# Reading a nanobody interface with a RelE/ParE family toxin

The target is a bacterial toxin of the RelE/ParE family, from a type II toxin-antitoxin system. Its binding site is mostly helical, with a neighbouring loop and a little strand. Every structure and binding effect here is a computed prediction, and none comes from experiment.

Target sequence: MKRVFKTRHFSRWARKSGLPDRALCHAIEEIEAGLIDADLGGGVVKKRVALPGRGKSGGARTLIATNYGNRWIFVFGFAKNVRANVSSRELEALQKLAEDLLRLNEAELQASTAQGSLEEMCHERSDI

Starting nanobody: DVQLVESGGGLVQAGGSLRLSCAASGFTFSSYYMYWGRQAPGKGREWVSGIFPPGDSMAYASSVKGRFTISRDNAKNTLYLQMNNLKPEDTALYYCARSDVDIDPEIDYEYWGQGTQVTVSS

Folding the sequences together gives this model.
């Protein structure tokens, strides 16, 4: 079962950008279907997400740490009209962060969510 | 103008500890990814550790992970690097840096300080 998270850094940016969790969860579904913008290596993928009131060309770029399976963590986001890309030093740090986040065992993952360093999202609903 | 001023370097014996500081001014420190780099004599610059705002997403080079701890105090506009269990190979000029938010894809703009020397004797 896949689990999806946001880092505190990303959560702050997403809140300021008005980017709802539903749009982020949909982006994960698109990646699972093979619709990504780039695989940047080191467990980091780039995915465009539409911003409210903007079309696809004016949307946000998100960077996601993932093993393409049971773990998906949004780690960075930016709008196209603010910056063209992440810096090489930012990407280097994000790849190392992704390595760490993808290696967390269940206890460490629970601790990170309890501390608020990670926020879990996209909970599967079991409506019967 | 962006200014970054490193301090806290010095001579220390192997196994010792130092705490580096970087005082930042001329920008909204709390909004930026910040990092420490180092340059040993006769070698290229090496990224050491980076930290994203607000301060709980950190990454480390493999050579320092478990020994070094990056942190930031956003109220004081200060970046820190706690260096424990220092080794002679950690000898270098250490500098803090901020990557530019608006990066021309063909030019990588970085702001960095002049550095603080760390020398680890055996």
């Amino acid at each position: 079962m896949k689990r999806v998270f946001k880092t505190r850094h990303f959560s702050r940016w997403a809140r300021k950008s008005g980017l709802p969790d539903r749009a982020l969860c949909h982006a994960i579904e698109e990646i699972e279907a093979g619709l990504i913008d780039a695989d940047l290596g080191g467990g980091v993928v780039k995915k465009r997400v539409a911003l409210p009131g903007r079309g696809k060309s004016g949307g946000a770029r998100t960077l996601i740490a993932t093993n393409y399976g049971n773990r998906w963590i949004f780690v960075f986001g930016f709008a196209k009209n603010v910056r063209a890309n992440v810096s090489s030093r930012e990407l280097e740090a994000l790849q190392k962060l992704a390595e760490d986040l993808l290696r967390l065992n269940e206890a460490e993952l629970q601790a990170s969510t309890a501390q608020g360093s990670l926020e879990e999202m996209c909970h599967e609903r079991s409506d019967i | 103008d962006v200014q970054l001023v490193e301090s806290g370097g010095g001579l220390v014996q192997a196994g010792g500890s130092l705490r580096l500081s970087c005082a930042a001014s001329g920008f909204t420190f709390s909004s930026y990814y910040m990092y420490w780099g180092r340059q040993a004599p006769g070698k290229g610059r090496e990224w050491v550790s980076g930290i994203f705002p607000p301060g709980d997403s950190m990454a480390y080079a493999s050579s320092v992970k478990g020994r070094f701890t990056i942190s930031r105090d956003n109220a004081k506009n200060t970046l820190y690097l706690q260096m424990n269990n220092l080794k002679p190979e950690d000898t270098a000029l250490y500098y803090c840096a901020r990557s530019d938010v608006d990066i021309d894809p063909e030019i990588d703009y970085e702001y960095w300080g002049q550095g603080t020397q760390v020398t680890v004797s055996s």

Numbering runs sequentially along each chain, with no antibody scheme. The nanobody's Y33, Y35, W47, F52 and A59 line the target helix that carries R89, A93 and K96. Its D56, K65 and E110 form salt bridges with target R8, D100 and R89, respectively. Each mutant is built on and compared with the incumbent, the best design so far.

## P54Q/V101D

What happens when two nonpolar loop residues turn polar? P54Q/V101D is predicted to be harmful. Binder P54 rests against target R12, and binder V101 grazes target R83. An aspartate near arginine sounds attractive, but the mutant cannot be placed reliably, so its contacts are unknown.

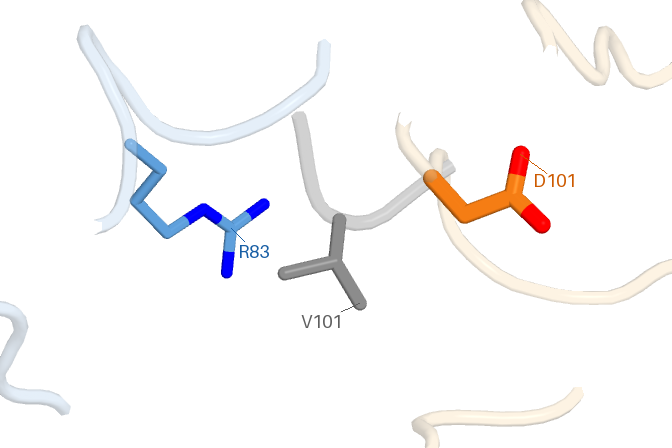
V101D near target R83, overlaid on the earlier pose, with the old side chain gray, the new one orange and the target blue. Each close-up shows one of several predicted models, with close polar atoms joined by dashes; the description keeps to bonds found in a majority of the models.

## M58G/D102I

Can residues at the fringe be swapped freely? The prediction for M58G/D102I is harmful. Binder M58 only brushes target L97, as binder D102 does target V82 and R83. These faint contacts do not explain the loss, and the mutant has no dependable pose.

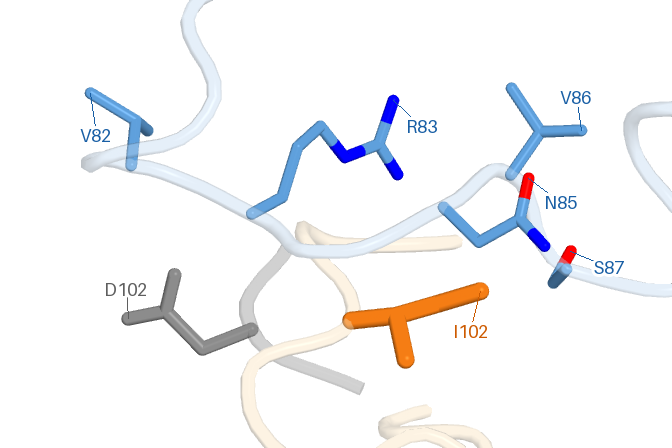
D102I beside target V82, R83 and S87.

## S99D/V101Q

Would an acid and an amide suit the target's arginines? S99D/V101Q is also expected to be harmful. Binder S99 lightly touches target S87 and R89, and binder V101 lies by target R83. With the mutant's placement uncertain, no new salt bridge can be claimed.

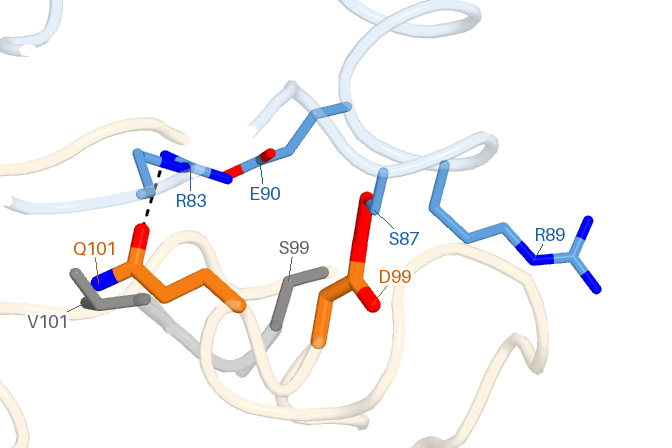
S99D/V101Q with target R83, S87, R89 and E90.

## F52V/D56N

What if CDR2 gives up a ring and a charge? F52V/D56N is predicted to do harm. Binder F52 nestles among target H9, F76, A93 and L94, while binder D56 pairs with target R8. No trustworthy pose emerges, but valine would fill less space and asparagine cannot form a salt bridge.

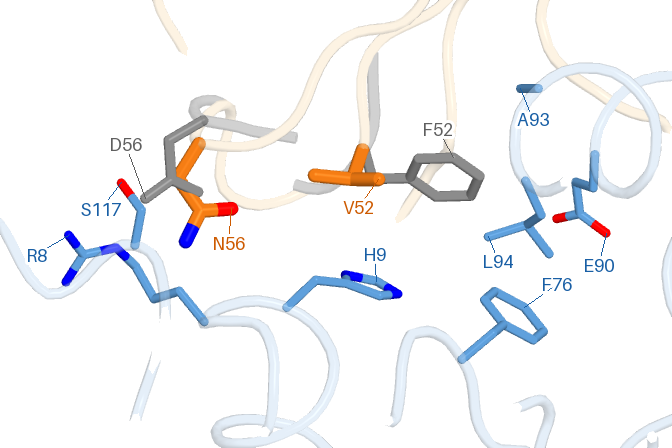
F52V/D56N overlaid on the earlier pose, with target R8, H9, F76, A93 and L94.

## S57L/P105G

How does a leucine in CDR2 fare alongside a glycine in CDR3? S57L/P105G is predicted to be very helpful, and this mutant becomes the incumbent. Serine scarcely reaches target T7, H9 and L97, whereas leucine settles against H9 and L97, plausibly burying more nonpolar surface. Binder position 105 has no lasting contact either way, although glycine could contribute through loop shape.

Elsewhere, binder E110 gains packing with target R89, binder Y33 loses its hydrogen bond to that arginine's backbone, and binder W47 loses its packing with target E92.

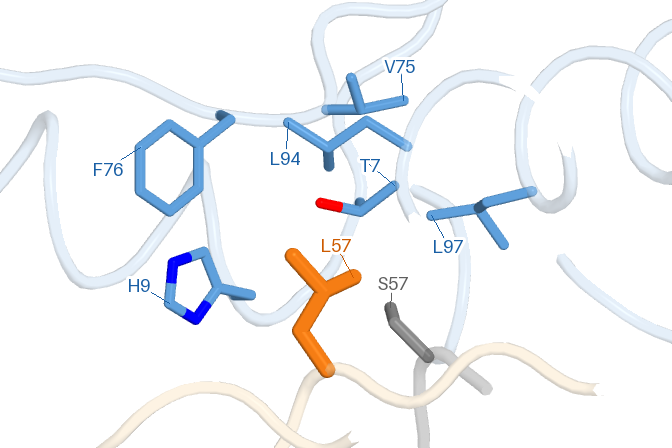
S57L among target T7, H9, F76, L94 and L97.

## A59F/D104Y

Is there room for two more aromatic rings? A59F/D104Y is predicted to be very harmful. Binder A59 sits against target A93, while binder D104 has no stable partner. Phenylalanine may crowd the helix, though the mutant gives no reliable pose to confirm this.

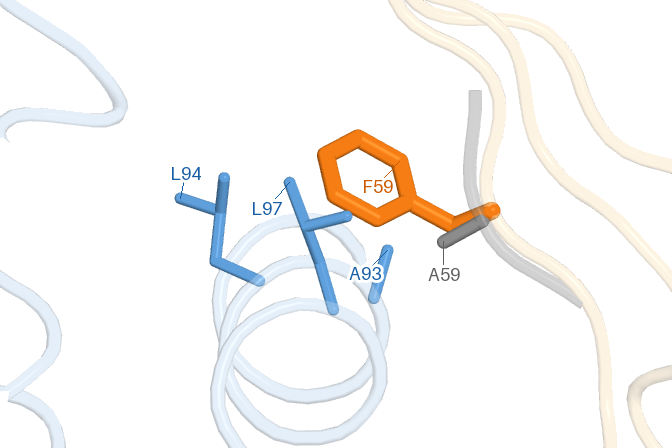
A59F overlaid on the earlier pose, facing target A93, L94 and L97.

## L57G/M58T

What follows from shrinking two neighbours in CDR2? The computed effect of L57G/M58T is severely harmful. Binder L57 contacts target H9 and L97, and binder M58 skims that same L97. The new arrangement is unresolved, but glycine has no side chain to replace the leucine's packing.

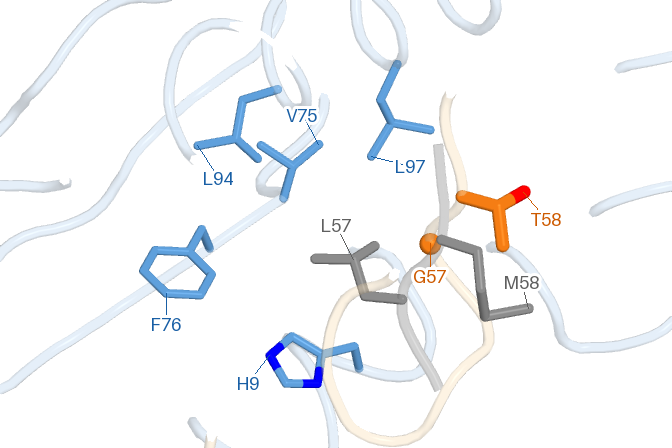
L57G/M58T near target H9, F76, L94 and L97.

## Y33G/L57V

Suppose the leucine becomes valine while CDR1 loses a ring? Y33G/L57V is likewise predicted to be very harmful. Binder Y33 covers target R89, E90 and A93, and binder L57 spans target H9 and L97. Either truncation could leave a gap, and no credible pose tells us which matters.

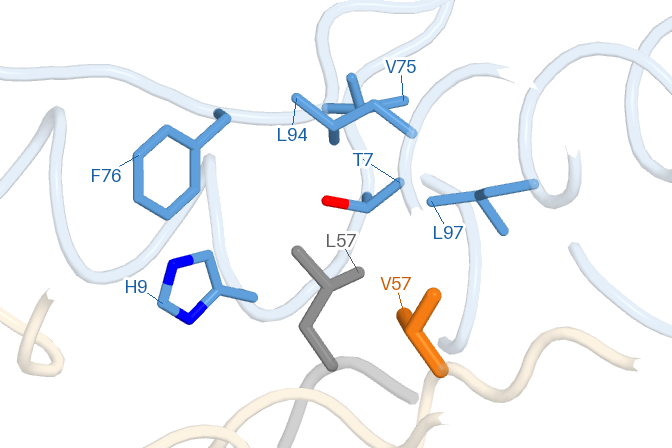
L57V with target T7, H9, F76, L94 and L97.

## D102Y/I103E

Does it matter if CDR3 gains a tyrosine and its acid moves one place along? D102Y/I103E is predicted to be helpful, and both substitutions carry forward. Binder position 102 holds no persistent contact before or after. Position 103 trades a glancing touch on target V82 and R83 for one on A84.

Binder W47 regains target E92 and binder D108 packs against target S88, while binder E110 loses its packing with target R89. The benefit may be indirect, since the substituted residues' own contacts do not explain it.

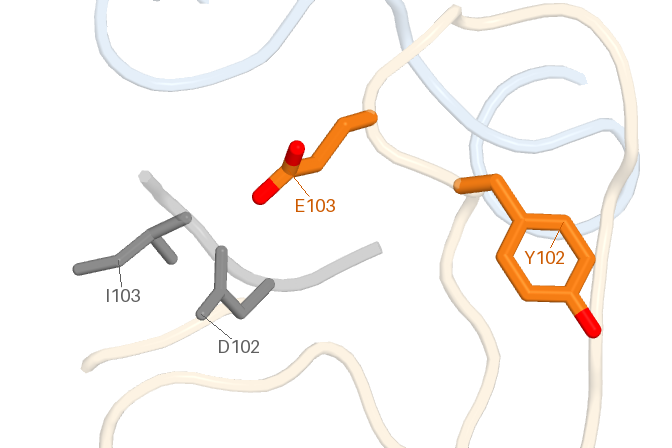
D102Y/I103E, with the old binder overlaid on the new pose and no target residue near enough to draw.

## Y33F/Y102D

What if position 33 sheds its hydroxyl and position 102 returns to aspartate? Y33F/Y102D is computed to be helpful, giving a new incumbent. Binder F33 meets target R89, E90 and A93 just as tyrosine does, so the ring seems sufficient for that packing. Binder position 102 still has no regular partner. The contacts leave the gain unexplained, and neither substitution can take sole credit.

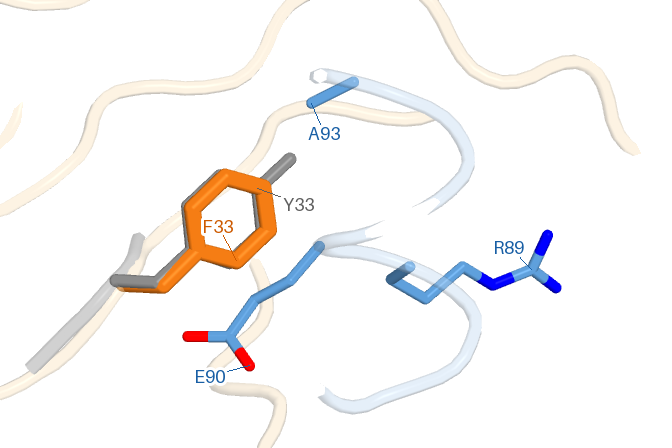
Y33F against target R89, E90 and A93.

## Y35V/P54L

Can branched aliphatic side chains replace a tyrosine and a proline? Y35V/P54L is predicted to be strongly harmful. Binder Y35 lies against target R89, which valine hardly reaches. Binder P54, now just grazing target H9, loses that touch as leucine. Aromatic rings offer arginine a broad surface, so losing this one is a plausible cause.

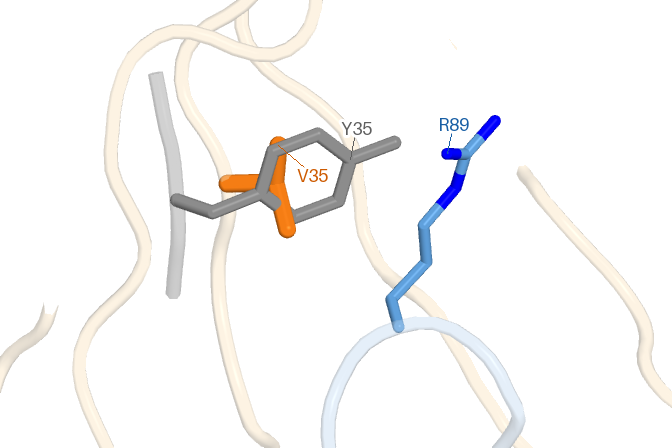
Y35V beside target R89.

## P54L/I107T

And if P54L comes with a CDR3 substitution instead? P54L/I107T is predicted to be harmful, though less so. Binder position 54 brushes target H9 with either side chain, and binder position 107 has no steady partner in either form. The contacts offer no explanation, but proline may help shape CDR2.

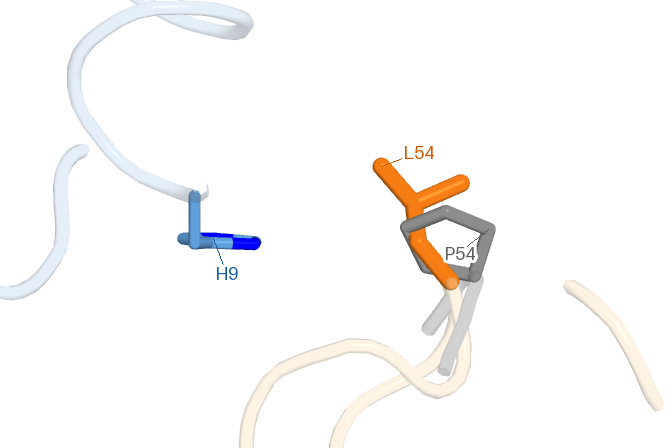
P54L next to target H9.

## D56S/L57A

How do shorter side chains do around target H9? For D56S/L57A, the predicted effect is very harmful. In the incumbent, binder D56 lies against and hydrogen-bonds to target H9, and forms a salt bridge with target R12. Serine only skims both. Alanine at binder position 57 keeps target H9 but loses L97, so polar and nonpolar losses may both contribute.

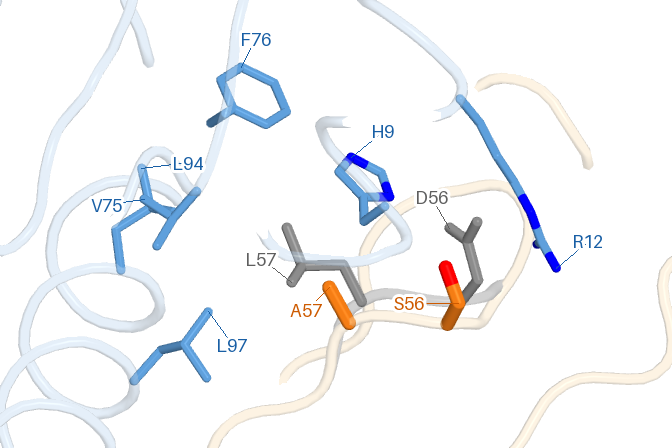
D56S/L57A with target H9, R12, F76 and L97.

## D100H/D108S

Can CDR3 spare two acids? D100H/D108S is expected to be harmful. Binder H100 makes fuller contact with target S87 than aspartate does. However, binder D108 fits against target S87 and S88 and hydrogen-bonds to the side chain and backbone of S88, and serine keeps none of this. Binder S99 also loses its hydrogen bond to target S87 and its packing with R89. These losses appear to outweigh the gain.

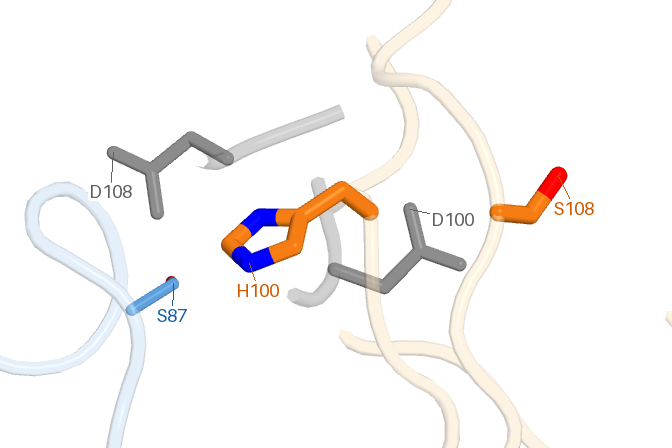
D100H/D108S near target S87, with the old binder overlaid on the new pose.

## P53N/P54H

What about replacing both CDR2 prolines? The prediction marks P53N/P54H as harmful. Both binder positions keep their faint contact with target H9, and histidine adds a light touch on target R12. Since no contact is lost, the cost may lie in a less rigid loop.

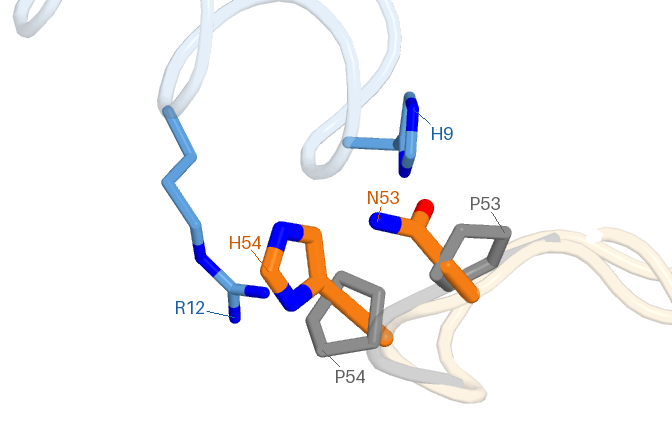
P53N/P54H beside target H9 and R12.

## F33Y/D108N

Do a restored hydroxyl and a swap of acid for amide make a difference? F33Y/D108N is predicted to be harmful. Either ring at binder position 33 covers target R89, E90 and A93, but binder N108 loses the aspartate's hold on target S87 and S88. That suggests a need for carboxylate, a strong hydrogen-bond acceptor, although the tyrosine may share the blame.

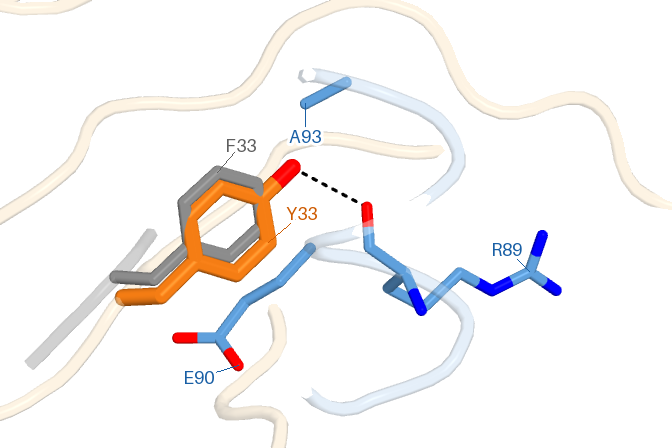
F33Y against target R89, E90 and A93.

## Y35A/S99N

What if one neighbour of target R89 shrinks while another grows? Y35A/S99N comes out as harmful in the prediction. Binder A35 loses the tyrosine's contact with that arginine. Binder N99 still leans on it but lacks the serine's hydrogen bond to target S87. Either loss could account for the result.

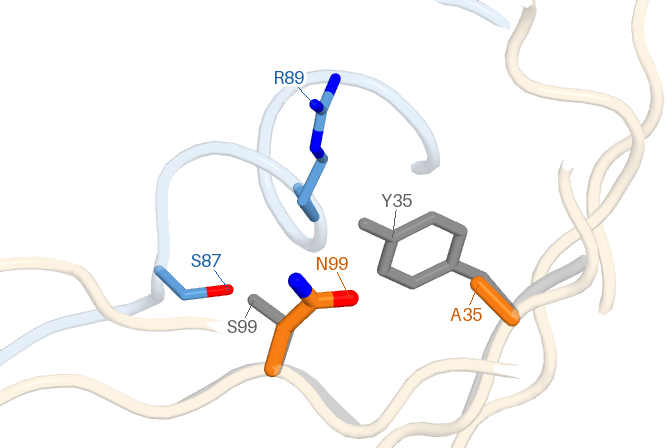
Y35A/S99N with target S87 and R89.

## V101D/D104L

How does V101D fare in this incumbent, paired with D104L? The pair is predicted to be harmful. Binder V101 rests on target S87, whereas aspartate forms a salt bridge with target R83 but also approaches the negatively charged target E90. Binder L104 loses the aspartate's slight touch on target A84. Repulsion and lost packing may cost more than the bridge returns.

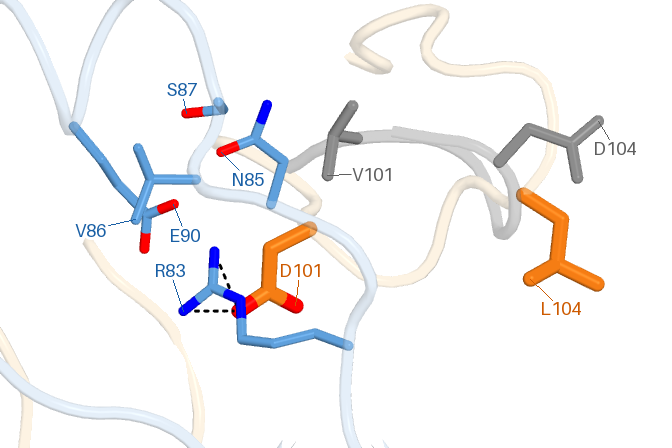
V101D/D104L near target R83, S87 and E90.

## What this target wants from a binder

The best design of the series is the starting nanobody with Y33F/S57L/I103E/P105G. It is predicted to bind far better than the start, with a confidently modelled interface.

Final sequence: DVQLVESGGGLVQAGGSLRLSCAASGFTFSSYFMYWGRQAPGKGREWVSGIFPPGDLMAYASSVKGRFTISRDNAKNTLYLQMNNLKPEDTALYYCARSDVDEDGEIDYEYWGQGTQVTVSS

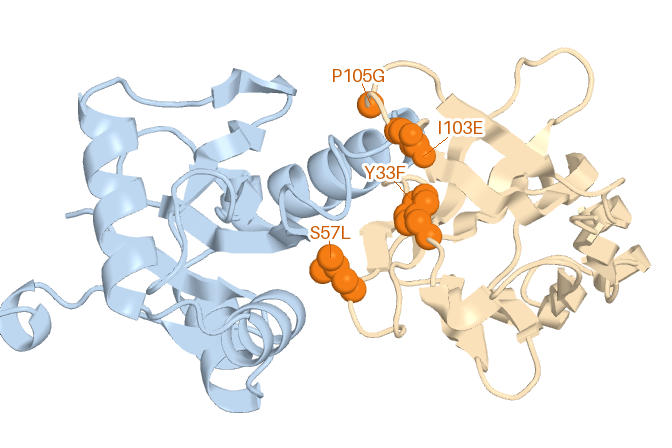
The final complex, with the target pale blue, the binder pale orange and side chains that differ from the start as orange spheres.

Along the target helix, the predictions favor aromatic binder residues: F33 over target R89, E90 and A93, Y35 against R89, W47 over E92, A93 and K96, and F52 reaching F76 and L94. They also favor leucine at binder position 57, long enough to span target H9 and L97, and a small alanine at 59, facing target A93.

Around this core, they favor closely matched polar groups. Binder D56 engages target H9 and R12, binder K65 pairs with target D100, and binder E110 with target R89. Binder S99 and D108 hydrogen-bond to target S87 and S88, respectively, while binder V101 rests against S87.

Because the substitutions come in pairs, these preferences remain inferences. On that footing, the predictions favor avoiding smaller replacements for binder F33, Y35, F52 or L57, bulk at 59, loss of the CDR2 prolines, neutral residues at 56 or 108, and a new acid beside target E90.